# Nanobody design against an Mth938-like domain-containing protein

The target was an Mth938-like domain-containing protein.

Target sequence: MLTDKPSPKIDDFRFGRIIINNKPYHHDVIIFPDHIKPNWRRKEGHMLYVEDLEEVLAYSPDKLIVGCGTFSKMKVPESTLEILKSKGINVVVQKTQEACKTYNQLKQKSNIVAALHLTC

Starting nanobody, numbered sequentially along the chain: QVQLVETGGGLVQPGGSLRLSCTASGFTVSTKDMTWYRQAPGKQRELVAVIFPIENVANYTDSVRGRFTISRDNTKNMVYLQMNSLKPEDTAVYYCNVYGNTSWGQGTQVTVSS

The two are predicted to dock like this:
Amino acid sequence: MLTDKPSPKIDDFRFGRIIINNKPYHHDVIIFPDHIKPNWRRKEGHMLYVEDLEEVLAYSPDKLIVGCGTFSKMKVPESTLEILKSKGINVVVQKTQEACKTYNQLKQKSNIVAALHLTC
Amino acid sequence: QVQLVETGGGLVQPGGSLRLSCTASGFTVSTKDMTWYRQAPGKQRELVAVIFPIENVANYTDSVRGRFTISRDNTKNMVYLQMNSLKPEDTAVYYCNVYGNTSWGQGTQVTVSS
């Protein structure tokens, strides 16, 4: 257990800052079971298209948790959800504070990825 | 005891600029998350900008990103909000606060009108 490398843990979330494994991030992130993608940028800032999720699709998780911002300003089109479902990925869309809680509750129980928008 | 005094508000034309100041006492601004909020009449107080102590990293709501800049002066124990390209929808009472503090100052009125 001392050498165990568990999934990353979200230690804190505030508007515009997330702390993961004691390291602060100030831009959007994708959390994979074995690494963190910092500085995640989308083609359209307030829209999540499948093209923004290529690494997630390649990883092929059982579940994708989407944090859509503190005020839910990032929208997930139905077309994106349909593509993810067709690839066997269960998608949960929540405000980012709730998405962080869901991720921490589930990270050890399933193969999950979290794509988190930290601001609006 | 924590006190925050906001100044610098006023009447300005659309496209104009103002710099708001927040004078803090009872704590050191350099070690705390400092935030500007605003409240328009009949609306809820909303977050505008935050500055974090490590690396002085700032973040903003989308409606002000690129137009507003939060900063601090640790030698004066002050926080600023530089507001450029002001729009009528920026009209509000502006408040600063420190993370965890539930008391509010009087705020400073910003009115953007032609």

All structures and outcomes here were computed from predicted interfaces, and none was measured.

Step 1. Val57Ala, in the nanobody's CDR2 loop, was predicted to be advantageous. Valine had rested against the target's His26, and alanine kept that contact with only a methyl group. Valine's branches were apparently unnecessary, and may have made the fit awkward. This variant became the incumbent, the best design so far and the basis for further substitutions.

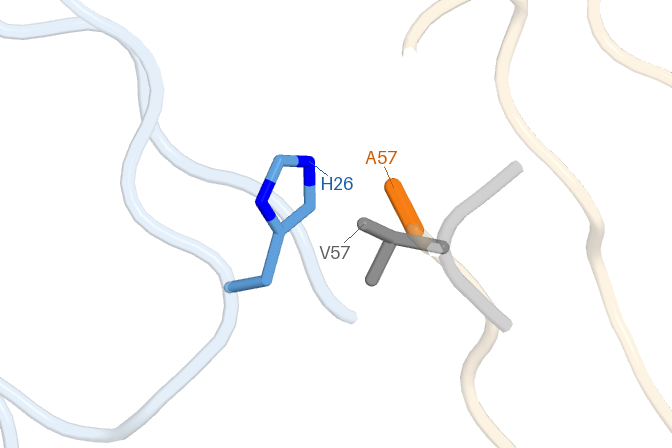
Val57Ala beside target His26, with the old side chain in gray, the new one in orange and the target in blue. Dashes in these pictures mark polar contacts in a single prediction; a bond that most other predictions lack is treated as absent in the text.

Step 2. Tyr99Glu, in CDR3, was inferior to the incumbent by the score. Tyrosine had lain against the target's Arg14, and glutamate formed a salt bridge with it instead. Pairing opposite charges can look like an upgrade, but an exposed salt bridge competes with water, and a broad ring against arginine may have been worth more. Tyrosine stayed.

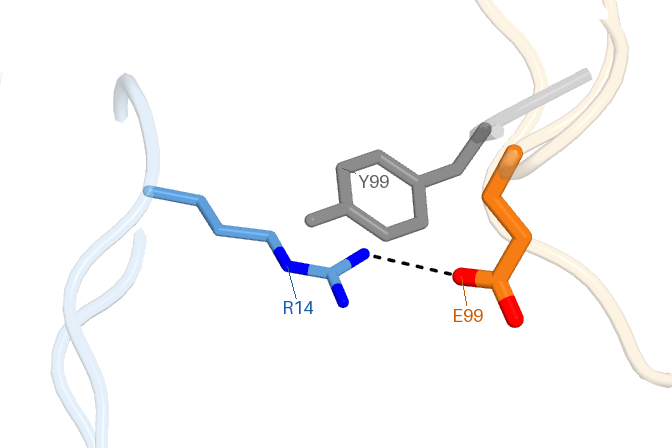
Tyr99Glu with target Arg14.

Step 3. Asp33Val + Asn59Leu, in CDR1 and CDR2, was predicted to be severely damaging. The binder's Asp33 had formed salt bridges with target Arg14 and Arg17. Its Asn59 had hydrogen-bonded to the target backbone at Gly16 and His26 while touching Gly16 and Thr119. Hydrocarbon side chains can make neither kind of polar bond, and the variant could not be placed confidently on the target. The pair was dropped, with each substitution's share of the damage unknown.

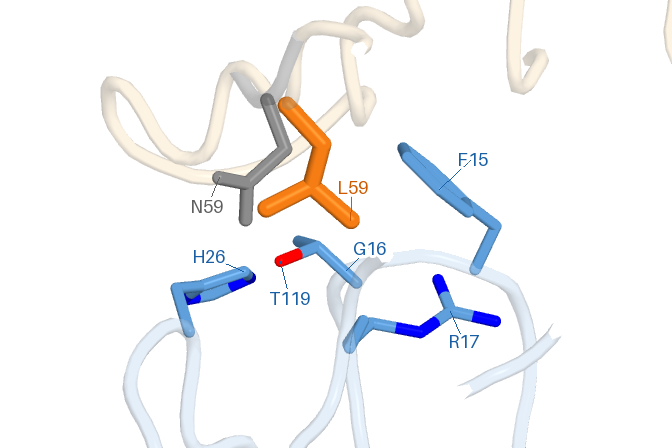
Asn59Leu overlaid on the earlier pose, with target Phe15, Gly16, Arg17, His26 and Thr119.

Step 4. Ala58Thr, in CDR2, made the nanobody less likely to bind, by the model, and was discarded. Neither residue touched the target consistently, so the contacts did not explain the loss.

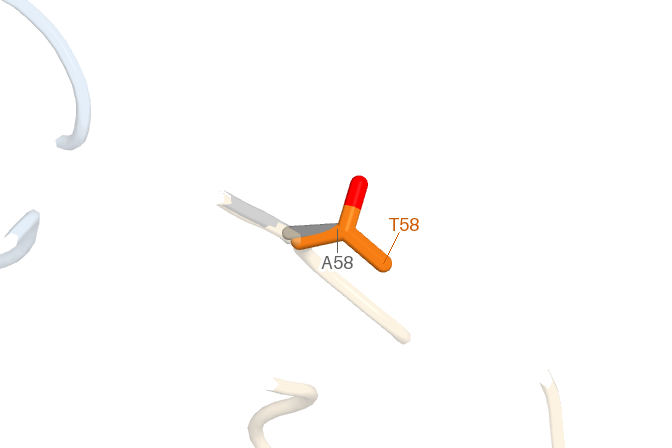
Ala58Thr, with no target residue near enough to draw.

Step 5. Ala57Ile was predicted to be very harmful. Alanine had sat against the target's His26, whereas isoleucine left the binding arrangement uncertain. Isoleucine, like the original valine, branches right next to the backbone, a shape that may have suited this part of CDR2 poorly. Alanine was retained.

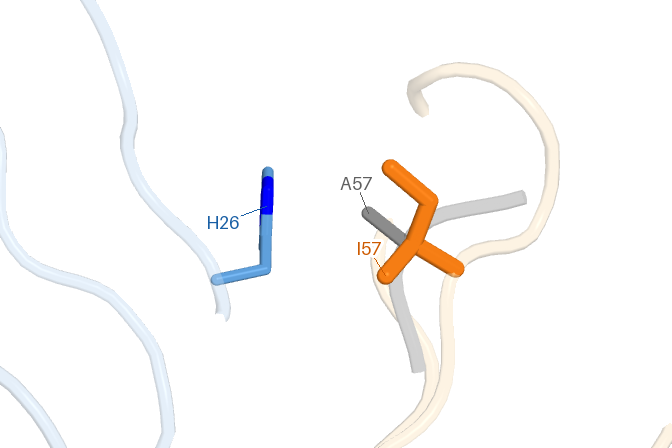
Ala57Ile beside target His26.

Step 6. Asn59Asp + Tyr99Thr was far inferior by the score and was rejected. No reliable complex emerged. Aspartate resembles asparagine in shape but lacks its hydrogen-bond donor, which may have mattered at the backbone of target Gly16 and His26. Threonine, meanwhile, removed the ring that had met target Arg14. Either change, or both, could have been responsible.

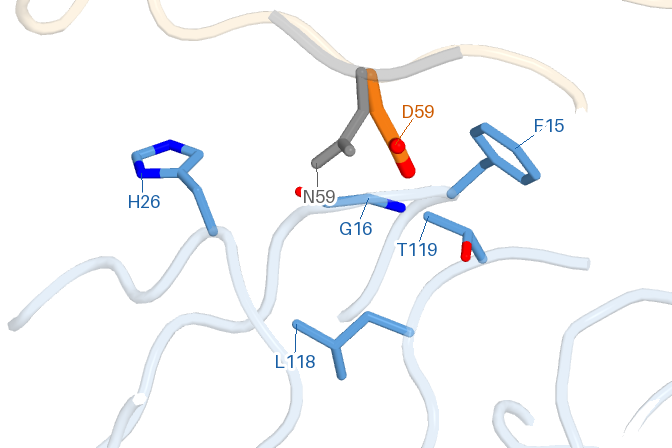
Asn59Asp overlaid on the earlier pose, with target Phe15, Gly16, His26, Leu118 and Thr119.

Step 7. Val50Tyr, in CDR2, left the nanobody much less likely to bind, by the model. Valine had only grazed the target's Phe15, which might suggest room to grow, yet the tyrosine variant had no convincing placement. A large ring with a polar tip was perhaps too much for that space, and valine stayed.

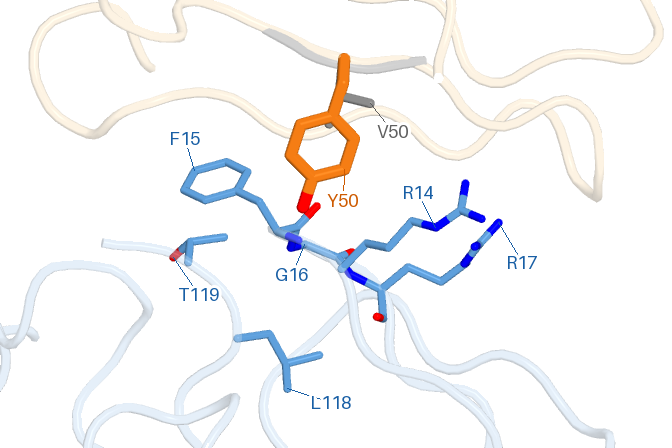
Val50Tyr overlaid on the earlier pose, with target Arg14, Phe15, Gly16, Arg17, Leu118 and Thr119.

Step 8. Tyr99Leu was predicted to be highly damaging and was set aside. With the ring against target Arg14 gone, the model could not position the binder with confidence. Leucine offers arginine neither an aromatic face nor the opposite charge that glutamate supplied, so hydrophobic bulk alone seemed insufficient here.

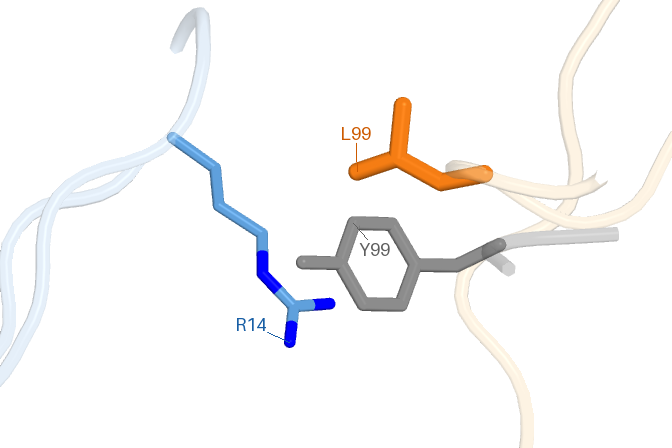
Tyr99Leu overlaid on the earlier pose, with target Arg14.

Step 9. Asp33Trp was greatly inferior to the incumbent by the score. A small acid that had bridged target Arg14 and Arg17 gave way to a large neutral ring system, and no dependable pose remained. Aromatic rings can pair with arginine, but the lost charge, the added bulk or both probably outweighed that here. Aspartate was kept.

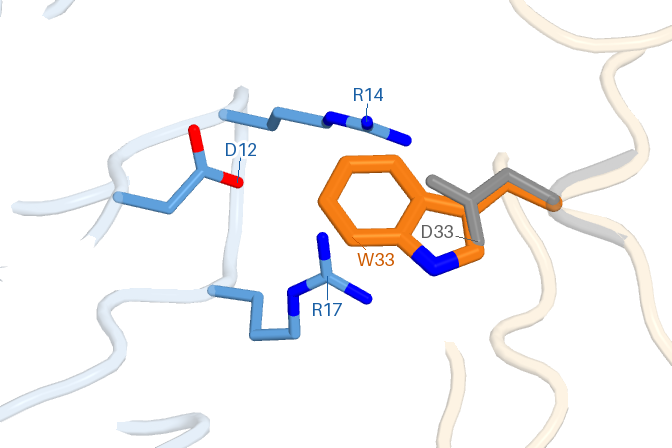
Asp33Trp overlaid on the earlier pose, with target Asp12, Arg14 and Arg17.

Step 10. Val50Gly + Asn59His was predicted to be strongly harmful, and the binder's placement became uncertain. Glycine removed the light touch on target Phe15 and may have loosened the binder's backbone. Histidine can form hydrogen bonds, but its ring may not have reached the backbone of target Gly16 and His26 as asparagine had. The effects could not be separated, and neither substitution was kept.

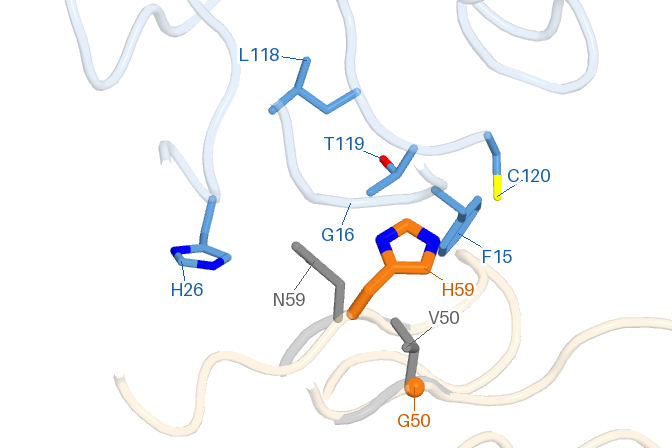
Val50Gly + Asn59His overlaid on the earlier pose, with target Phe15, Gly16, His26, Leu118, Thr119 and Cys120.

Step 11. Val50Ile + Phe52Ser, both in CDR2, made binding less likely, by the model. Isoleucine leaned on target Arg14, where valine had brushed Phe15. The binder's Phe52 had covered target Gly16, Arg17 and His26, but serine only skimmed Arg14, Arg17 and His26. Losing the ring plausibly cost more than isoleucine added, though neither was tested alone. The incumbent stood.

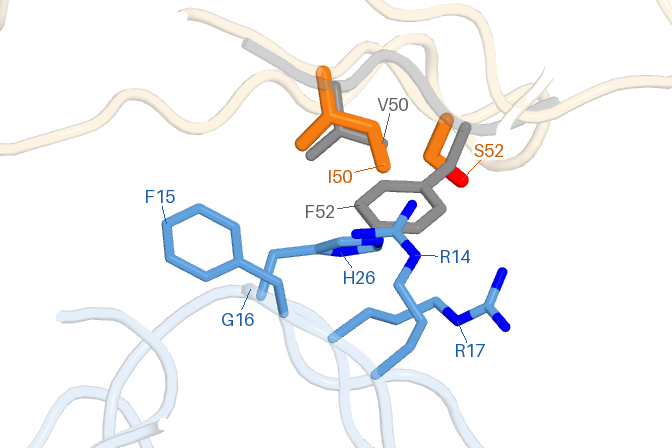
Val50Ile + Phe52Ser with target Arg14, Phe15, Gly16, Arg17 and His26.

Step 12. Asp33Gln was predicted to be very damaging and was discarded. The salt bridges to target Arg14 and Arg17 were no longer possible, and the model found no trustworthy arrangement. Glutamine is polar and much smaller than tryptophan, so their shared result pointed to the missing negative charge as the likely cause.

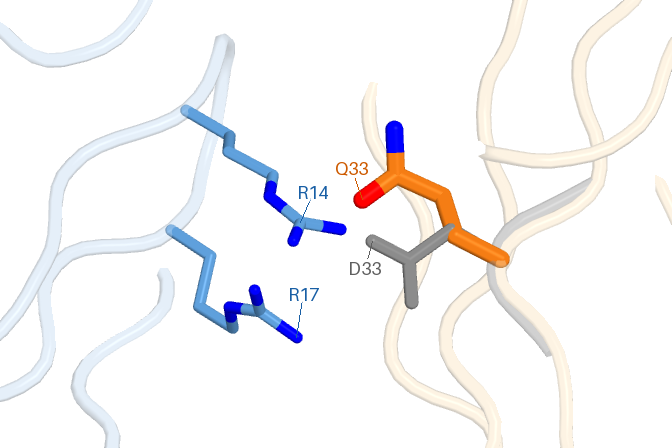
Asp33Gln overlaid on the earlier pose, with target Arg14 and Arg17.

Step 13. Ile54Pro, in CDR2, was superior by the score and joined Val57Ala in the incumbent. Isoleucine had made glancing contact with target Pro24 and His26, while proline made no lasting contact. The contacts therefore did not explain the gain, although proline's restricted backbone may have steadied a useful loop shape.

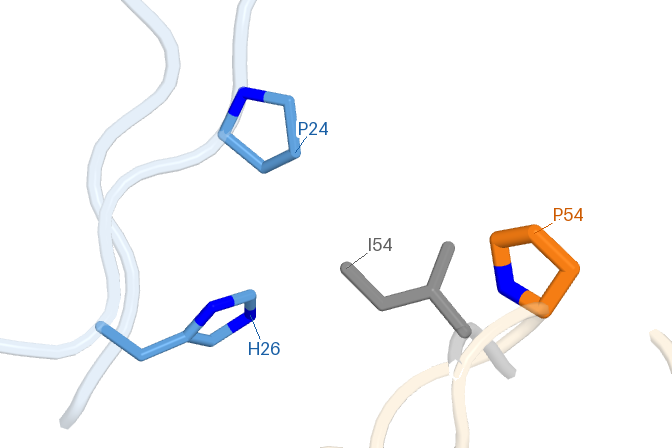
Ile54Pro with target Pro24 and His26.

Step 14. Pro53Ala + Thr102Lys, in CDR2 and CDR3, was predicted to be highly advantageous. Proline had scarcely reached target Arg17, whereas alanine hydrogen-bonded to it through its own backbone. Elsewhere, the binder's Glu55 gained a salt bridge to that arginine, and its Tyr99 gained packing against target Phe15 and a hydrogen bond to that residue's backbone. Removing proline may have let the loop settle closer. Binder position 102 had no consistent contact before or after, but an indirect contribution could not be excluded. Both substitutions entered the incumbent.

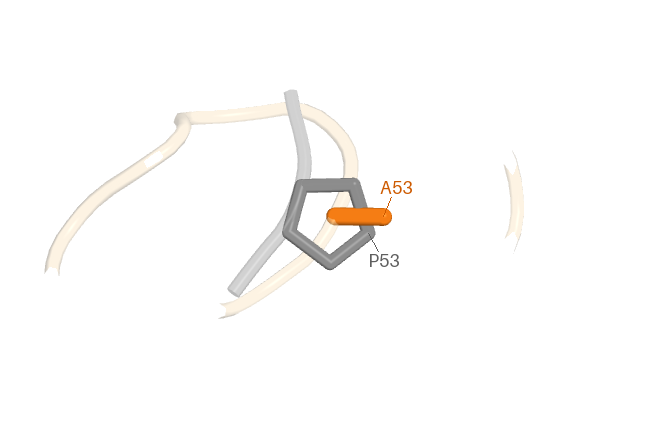
Pro53Ala, with no target residue near enough to draw.

Step 15. Phe52Tyr + Glu55Asp, both in CDR2, was predicted to be harmful. Tyrosine still lay against target Gly16, Arg17 and His26 and added a hydrogen bond to the Phe15 backbone, but lost the contact that phenylalanine by then had with Arg14. Aspartate kept glutamate's hydrogen bond to target His26, yet gave up the packing there and the salt bridge to Arg17. The shorter acid may have lacked reach, though tyrosine could also have contributed. Both were dropped.

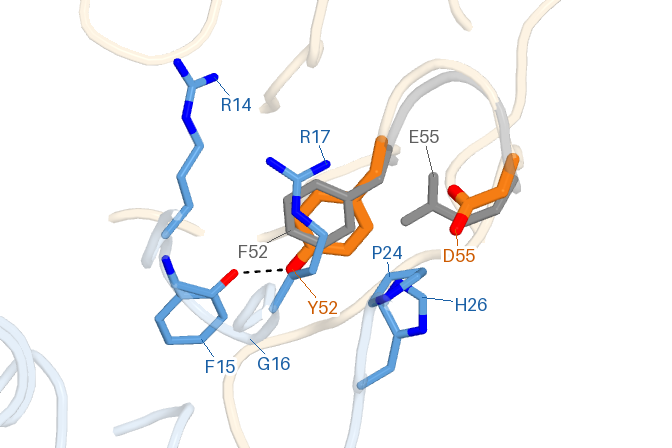
Phe52Tyr + Glu55Asp with target Arg14, Phe15, Gly16, Arg17, Pro24 and His26.

Step 16. Ala57Tyr was predicted to be tolerated, finishing about level with the incumbent. Tyrosine maintained contact with target His26 and added a hydrogen bond to His27, but the binder's Phe52 lost its own contact with target His26. Gain and loss may have cancelled, and alanine stayed. The result suggested that branching, more than size, had troubled valine and isoleucine, although the loop had changed since those steps.

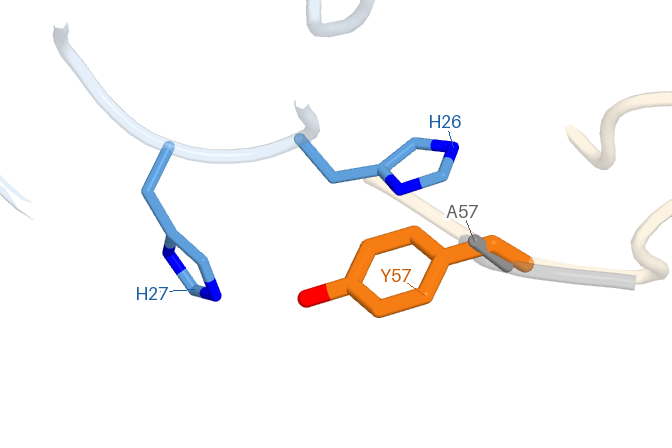
Ala57Tyr with target His26 and His27.

Step 17. Glu55Trp was far inferior by the score and was rejected. Glutamate had formed a salt bridge with target Arg17 and had both hydrogen-bonded to and rested against His26, while tryptophan found no stable partner. The bond from binder Ala53 to target Arg17 also disappeared, as did the packing of binder Tyr99 against target Phe15. The acid thus seemed to support contacts beyond its own.

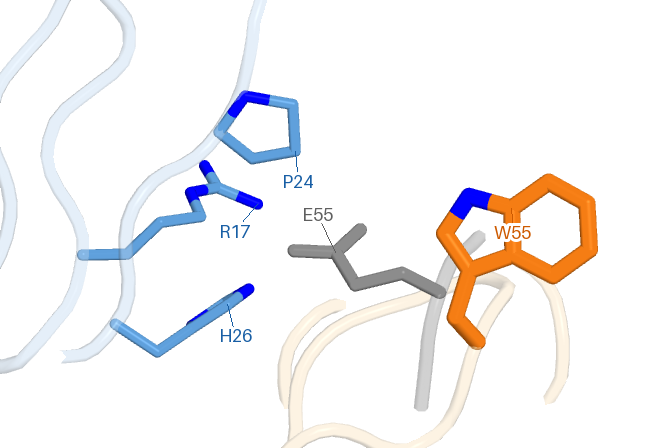
Glu55Trp with target Arg17, Pro24 and His26.

Step 18. Val50Phe gave a design less likely to bind, by the model. Phenylalanine pressed against target Arg14 and Phe15, where valine had only brushed the latter. However, binder Phe52 lost its contact with target Arg14, and binder Tyr99 lost both interactions with target Phe15. As with tyrosine at this position, the ring probably crowded its neighbors, so valine remained.

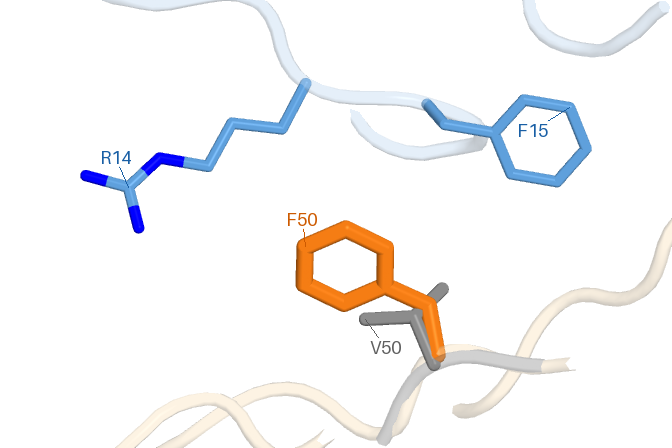
Val50Phe with target Arg14 and Phe15.

Step 19. Asn59Tyr was predicted to be severely harmful, and the incumbent was unchanged. Without the compact amide that had bonded to the backbone of target Gly16 and His26, the complex could not be modelled confidently. This substitution isolated position 59 and agreed with the paired steps involving leucine, aspartate and histidine, suggesting that asparagine's size and bonding pattern were hard to replace.

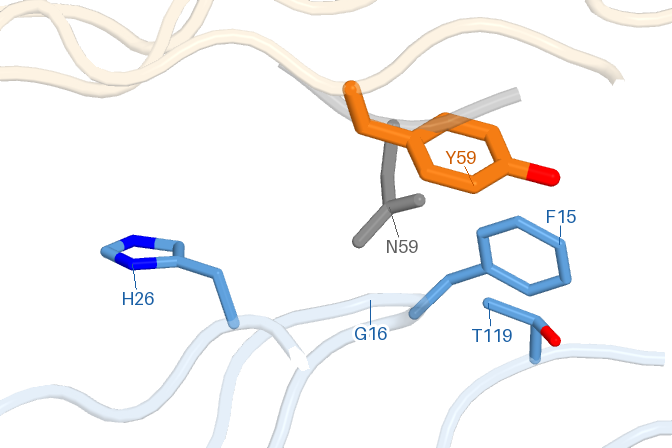
Asn59Tyr with target Phe15, Gly16, His26 and Thr119.

The best design overall was the incumbent from step 14, carrying Pro53Ala + Ile54Pro + Val57Ala + Thr102Lys. It was far superior to the starting nanobody by the score, and its interface was predicted with confidence.

Final sequence: QVQLVETGGGLVQPGGSLRLSCTASGFTVSTKDMTWYRQAPGKQRELVAVIFAPENAANYTDSVRGRFTISRDNTKNMVYLQMNSLKPEDTAVYYCNVYGNKSWGQGTQVTVSS

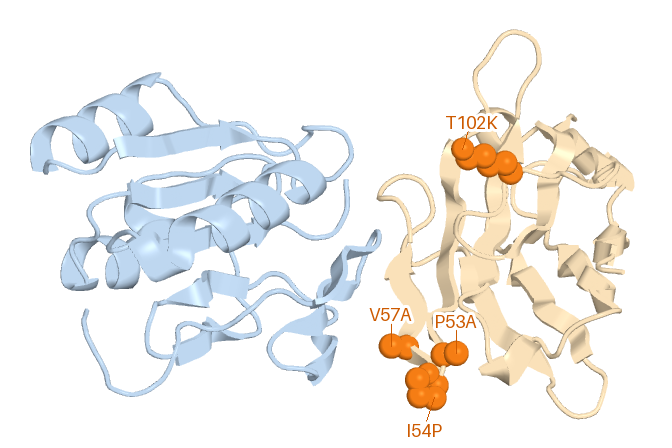
The whole final complex, with the target in pale blue, the binder in pale orange and side chains that differ from the start as orange spheres.

Against this target, the predictions favored acids facing the two strand arginines: binder Asp33 for target Arg14 and Arg17, and binder Glu55 for target Arg17 and the loop residue His26. They also favored a small amide, binder Asn59, for the target backbone at Gly16 and His26. Aromatic rings supplied much of the packing, with binder Phe52 across target Arg14, Gly16, Arg17 and His26, and binder Tyr99 on target Arg14 and Phe15. In the nanobody's framework, Leu47 met target Phe15, and Thr61 and Asp62 met target Cys120, though these three positions were never varied.

Around that core, the predictions favored a binder with a modest valine at 50, proline at 54, alanine at 57 and 58, and Ala53 together with Lys102. They argued against neutral replacements for either acid, replacing Asn59, removing the aromatic rings, adding a ring at 50, or branching near the backbone at 57 and 58. A new contact was not predicted to help when it came at the expense of the core ones.